Fitting a nanobody to a Paenibacillus DUF1433 protein

How does a binder grip a surface where charged and oily groups lie side by side? That was the problem posed by this site on a DUF1433 domain-containing protein from Paenibacillus. Its strands and loops displayed aspartates, which are costly to take out of water, alongside isoleucines and tyrosines, which are more readily buried.

The target sequence was: MPHAEKKEMVETATRLGQEYIKKHYNADFVVKDYQFIDPYIDSTVYLHGYIKGYEDIDISVAYNYKRKEINDVSGPDWFIDSRKP

The starting nanobody, 121 residues long, was: QWQLVESGGGLVQAGGSLRLSCTASGFPSRIFMTGWYRQTAGNEREWVAFIFRDGRLRYADSVEGRFTISRDNAKNTVYLQMNSLKPEDTAVYYCAALRGIPGTSEIEYYWGQGTPVTVSS

The two are predicted to dock like this:
Amino acid sequence: MPHAEKKEMVETATRLGQEYIKKHYNADFVVKDYQFIDPYIDSTVYLHGYIKGYEDIDISVAYNYKRKEINDVSGPDWFIDSRKP
Amino acid sequence: QWQLVESGGGLVQAGGSLRLSCTASGFPSRIFMTGWYRQTAGNEREWVAFIFRDGRLRYADSVEGRFTISRDNAKNTVYLQMNSLKPEDTAVYYCAALRGIPGTSEIEYYWGQGTPVTVSS
């Protein structure tokens, strides 16, 4: 995947991931880095970062860029268990 | 130190079954999928089956319908049930876990030692 195309996908994933975390966890997600999965295996980018005020934790958000949806949120139990509908 | 340990390989006749196990001895953060590759002499490792962190499953076309991947999180173990085995399934099977390297956009592969599977005709 070309570098420019990856950058645009990460920007879209970041916006959607931050909206998702705000909606379901009432928190401000800060993205630090990301990894794309081999597209022959899955159309997913994993965003990694932390929550403002909790810079020591590691939160991951999985975005499927073909379905344009958030698949998964992982992190410490206290954060994950705080999820709201 | 984080390691993957495979077991369950062996010799089986065509049409038979084997169940492979892969147990992780610890957990670095950012593992997003675990699964199986296999390798025959003179060839590159090829992926066989994966289970993602979110529970989705993927199978190579050559094994779909015959192999089943599953996970027991309480035991930190991933299984590969191999049914209707063919001589072409003969390979060394490697457990693999894929991890995002912190501070980069790169992926790191963790490999087990490999468990040989021989399917005789």

Every structure and every change in binding described here was computed rather than measured. Numbering runs sequentially along each chain and follows no antibody convention.

At the outset, the binder's CDR1 loop lay against target Asp33, Ile37, Tyr46 and their neighbours. CDR2 reached from target Ile41 and Asp42 to Asp72 and Ser74, while CDR3 made backbone hydrogen bonds to Asp33 and Gln35. Each candidate carried a single edit and was compared with the reference, meaning the best design up to that point.

We begin in CDR1, where changing Phe32 to Leu was predicted to raise binding greatly. The phenylalanine had rested against target Ile37 and Tyr46, and the leucine kept those same partners. The contacts alone did not explain the gain, though a smaller, more flexible hydrophobic side chain may have fitted better. This candidate became the reference.

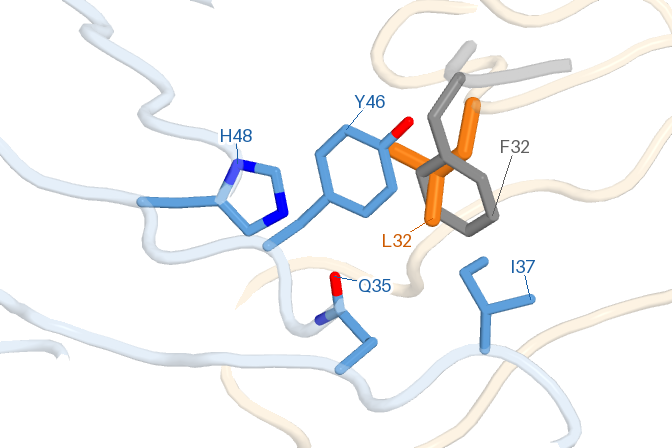
Phe32 to Leu, with the old side chain in gray, the new one in orange, and target Gln35, Ile37, Tyr46 and His48 in blue. Only one of the repeated predictions is pictured each time, with dashes for its possible hydrogen bonds; only those that persist from model to model count as bonds in the text.

Following the edit of Arg30 to Asn, also in CDR1, modelled binding was much weaker. The arginine had formed salt bridges with target Asp33 and Asp58 while lying against His48. With asparagine, the binder could not be placed reliably, plausibly because a short, neutral amide could replace neither the reach nor the charge. Arg30 stayed.

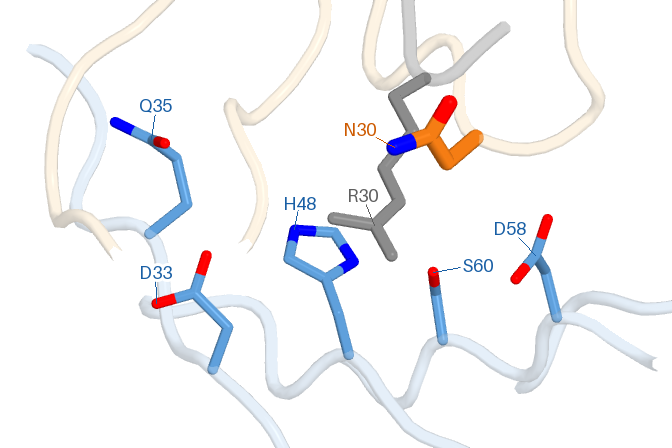
Arg30 to Asn, with target Asp33, His48 and Asp58.

Bearing Arg58 to Trp in CDR2, the binder was expected to bind far less strongly. In the reference, this arginine hydrogen-bonded to the backbone of target Ile41 and paired with Asp42. Tryptophan simply leaned on Ile41, as binder Phe52 now did too. The added nonpolar contact apparently could not repay the lost polar bonds, and the edit was dropped.

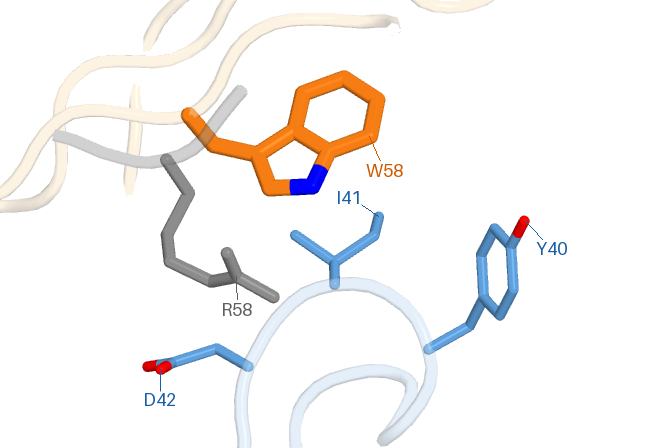
Arg58 to Trp, with target Tyr40, Ile41 and Asp42.

In CDR3, introducing Gly103 to Ala lowered predicted binding. The backbone hydrogen bond to target Asp33 survived, so no lost contact accounted for the result. Glycine can adopt backbone shapes that alanine resists, and the loop may have needed that freedom. The glycine was kept.

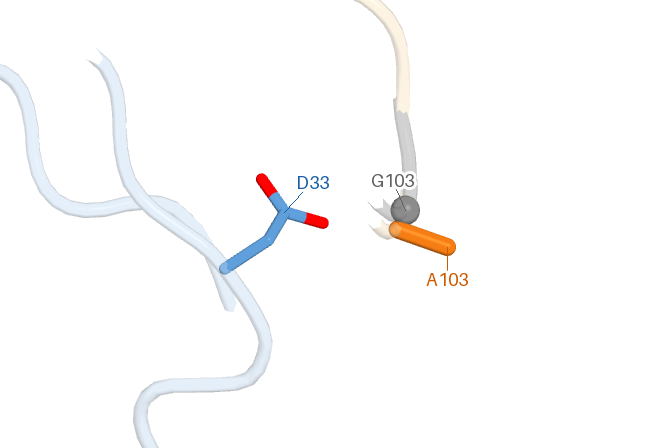
Gly103 to Ala, beside target Asp33.

After Arg30 to Tyr, back in CDR1, computed binding fell sharply. No dependable arrangement of the complex emerged, leaving the tyrosine's contacts unknown. Taken with the asparagine result, this suggested that bulk was no substitute for a positive charge facing target Asp33 and Asp58. The reference held.

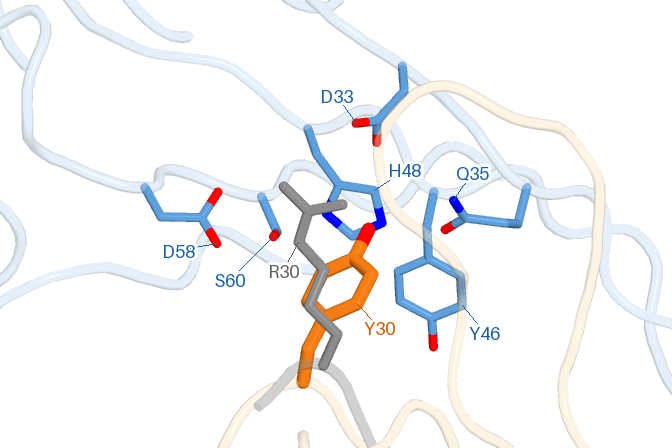
Arg30 to Tyr, with the variant laid onto the earlier design's pose near target Asp33, His48 and Asp58.

With Met33 changed to Ala in CDR1, the binder was predicted to bind more strongly. Methionine had touched target Ile37 and Ile41, whereas alanine made no lasting contact with the target. Binder Phe52, however, now settled against Ile37, so trimming one side chain may have let another seat better. The edit joined Leu32 in the new reference.

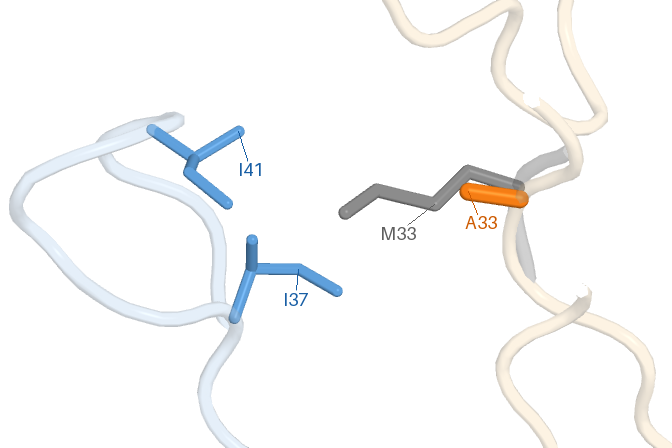
Met33 to Ala, with target Ile37 and Ile41.

Introducing Leu32 to His was expected to weaken binding greatly. Histidine still met target Ile37 and Tyr46, and even added a hydrogen bond to Gln35. Elsewhere, binder Phe52 and Ser105 gained contact with target Ile41 and Tyr34, respectively, while binder Ile107 came away from Ile37. Burying a polar ring at this oily spot probably cost more than the hydrogen bond returned. Leucine remained.

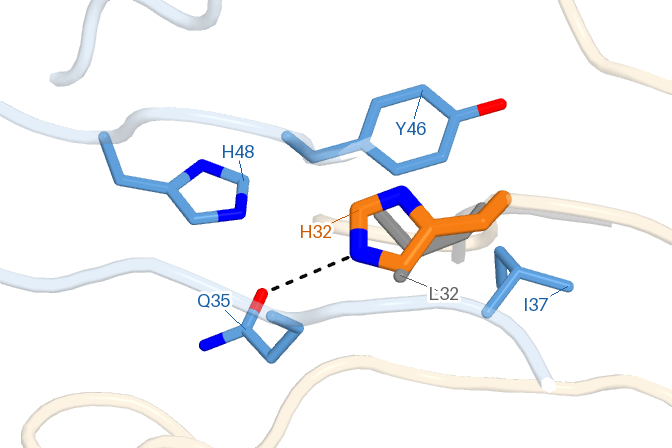
Leu32 to His, with target Gln35, Ile37 and Tyr46.

Following Arg56 to Tyr in CDR2, predicted binding was far weaker. The arginine's salt bridge to target Asp42 gave way to a ring that only grazed Asp42 and Arg67. Binder Ser105 picked up target Tyr34, but that seemed a poor exchange for a charge pair, and the candidate was set aside.

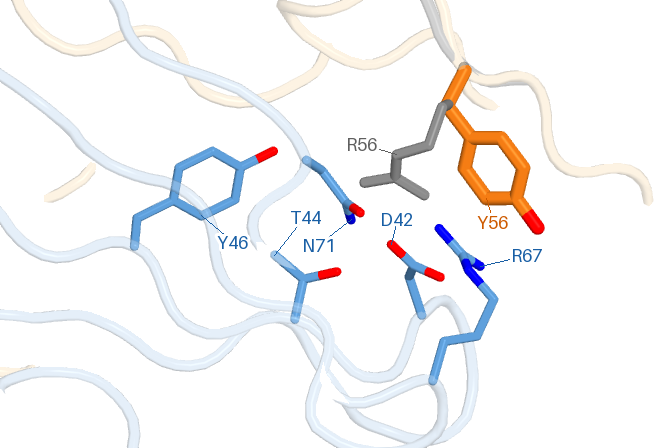
Arg56 to Tyr, with target Asp42, Thr44 and Arg67.

Carrying Asp54 to Asn in CDR2, the binder had about the same modelled strength as before. Either residue sat against target Asp72, and asparagine added a hydrogen bond to the backbone of Asn71. Meanwhile, binder Arg53 lost its salt bridge to Asp72 and its contact with Tyr46. Gains and losses may have cancelled, and the reference was unchanged.

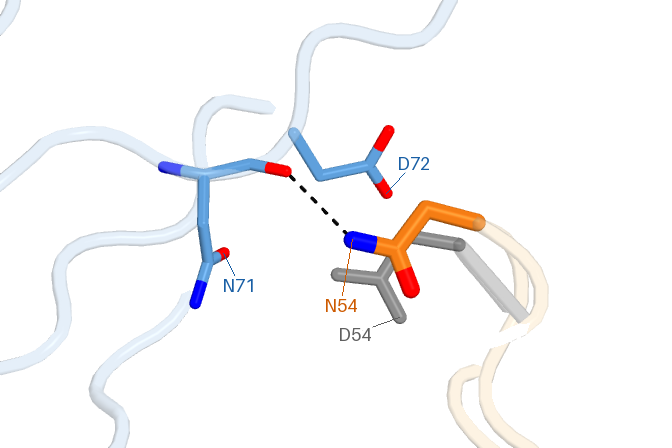
Asp54 to Asn, with target Asn71 and Asp72.

Changing Asp54 to Lys raised predicted binding. Lysine also lay against target Asp72, without a defined salt bridge. Binder Arg53 gave up target Tyr46, Asp72 and Ser74 for a hydrogen bond to Ser60, while binder Phe52 gained Tyr46 and binder Ser105 gained Tyr34. Since merely removing the negative charge had not helped, a positive charge near Asp72 was a plausible cause, although the rearrangement could also have contributed. Lys54 was carried forward.

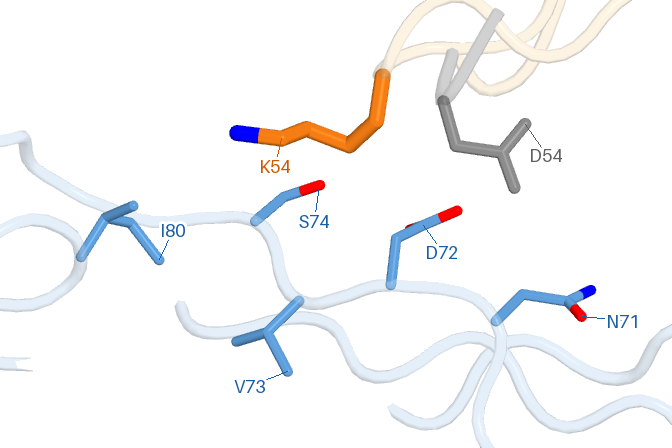
Asp54 to Lys, with target Asn71, Asp72, Val73 and Ser74.

After Thr104 to Tyr in CDR3, the binder was computed to bind more weakly. The backbone hydrogen bond to target Gln35 persisted, but the neighbouring binder residue, Ser105, lost touch with target Tyr34. The large ring found no new partner and may have nudged the loop out of place. Threonine stayed.

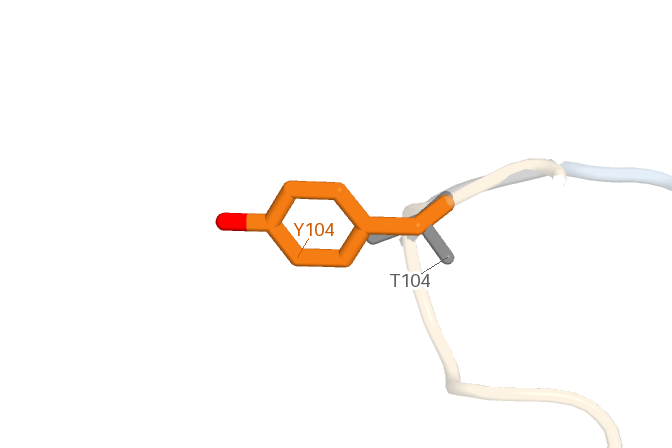
Thr104 to Tyr, with no target residue near enough to be drawn.

Bearing Arg56 to Lys, the binder was predicted to bind less strongly. Lysine preserved the salt bridge to target Asp42, and binder Arg53 regained a hydrogen bond to target Ser74, so the contacts offered no clear reason. Perhaps arginine's longer reach and broad guanidinium group engaged the carboxylate better. Arg56 was retained.

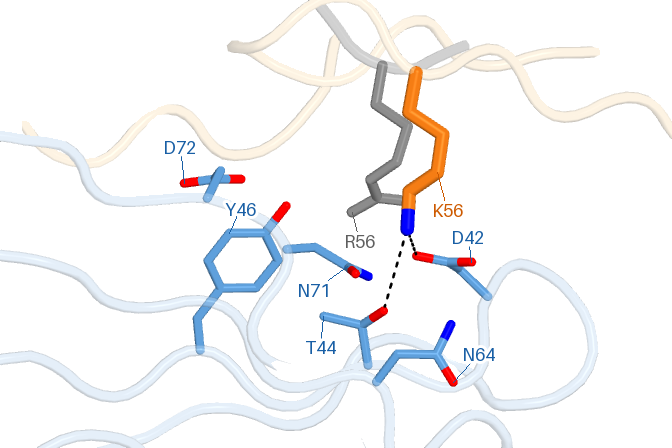
Arg56 to Lys, with target Asp42, Thr44 and Tyr46.

Introducing Lys54 to Arg left expected binding about where it was. Arginine kept the contact with target Asp72, extended over Val73 and Ser74, and hydrogen-bonded to the Val73 backbone. That these additions brought no clear benefit fitted the idea that a long, positive side chain was already enough. The reference kept its lysine.

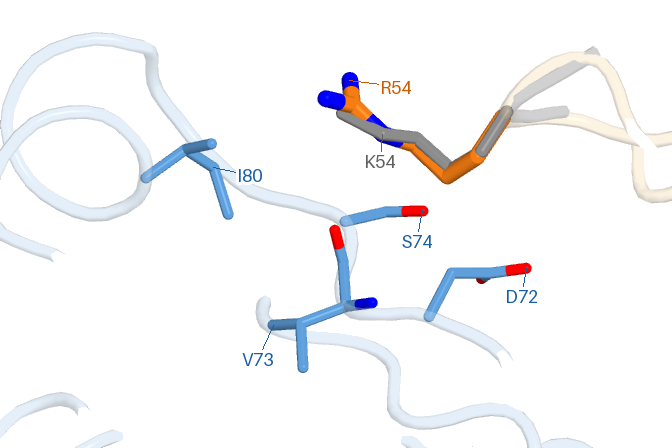
Lys54 to Arg, with target Asp72, Val73, Ser74 and Ile80.

Following Leu32 to Val, modelled binding dropped steeply. Leucine had nestled against target Ile37 and Tyr46, but the valine candidate gave no trustworthy binding geometry. Valine is shorter and branches next to the backbone, so it may have been unable to reach that patch despite being hydrophobic. The edit was discarded.

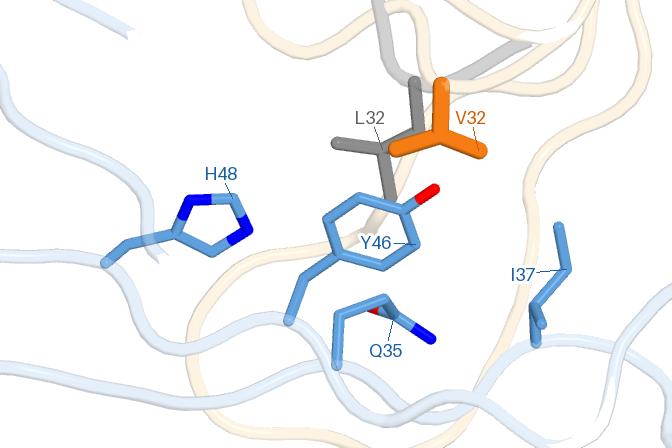
Leu32 to Val, with target Gln35, Ile37, Tyr46 and His48.

With Thr104 changed to His, the binder was expected to bind less strongly. As with tyrosine, the backbone bond to target Gln35 held while binder Ser105 parted from target Tyr34. The shared result suggested that this part of CDR3 accommodated rings poorly, and threonine again remained.

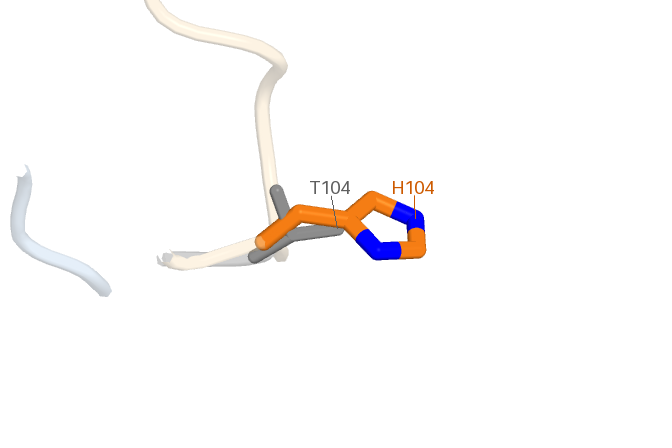
Thr104 to His, with no target residue close enough to appear.

Changing Arg56 to Asn lowered computed binding. The short amide only brushed target Asp42, where arginine had made a salt bridge. Binder Lys54 gained contact with target Asn71, but binder Phe52 lost Tyr46 and binder Arg53 lost its hydrogen bond to Ser60. Losing the charge pair probably loosened this side of CDR2, and the reference stood.

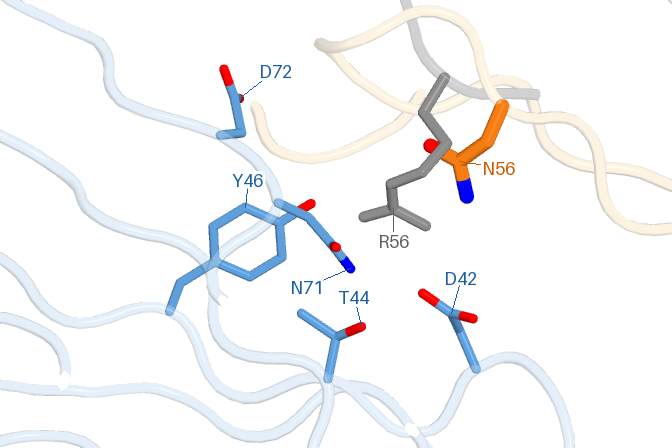
Arg56 to Asn, with target Asp42, Tyr46 and Asn71.

The best design overall therefore combined Phe32 to Leu, Met33 to Ala and Asp54 to Lys. It was predicted to bind far more strongly than the starting nanobody, and its interface was modelled with confidence.

Its sequence was: QWQLVESGGGLVQAGGSLRLSCTASGFPSRILATGWYRQTAGNEREWVAFIFRKGRLRYADSVEGRFTISRDNAKNTVYLQMNSLKPEDTAVYYCAALRGIPGTSEIEYYWGQGTPVTVSS

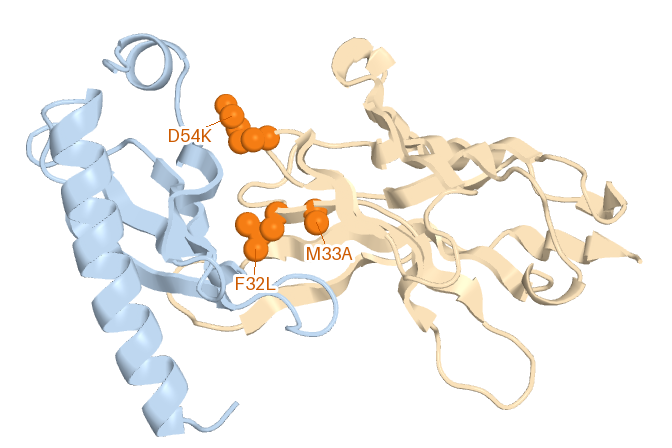
The whole final complex, with the target in pale blue, the binder in pale orange, and the changed side chains Leu32, Ala33 and Lys54 as orange spheres.

So what did this target want from a binder? The predictions favored long, positive side chains facing its aspartates: binder Arg30 at target Asp33 and Asp58, binder Arg56 and Arg58 at target Asp42, and lysine or arginine at position 54 beside target Asp72. For the oily patch, they favored leucine at binder position 32 against target Ile37 and Tyr46, with a small alanine at 33. Binder Phe52 and Ile107 also covered Ile37, while binder Trp47 and Phe50 covered Ile41, although none of these was varied. CDR3 held target Asp33 and Gln35 through the backbone of Ile101, Gly103 and Thr104, and fared best with its glycine and threonine intact.

The predictions argued against neutral replacements for the arginines at 30, 56 and 58, and against even lysine at 56. They also disfavored a ring or a shorter branched side chain at 32, and added bulk at 103 or 104. At this site, matching charge and shape appeared to be a better guide to predicted binding than simply adding contacts.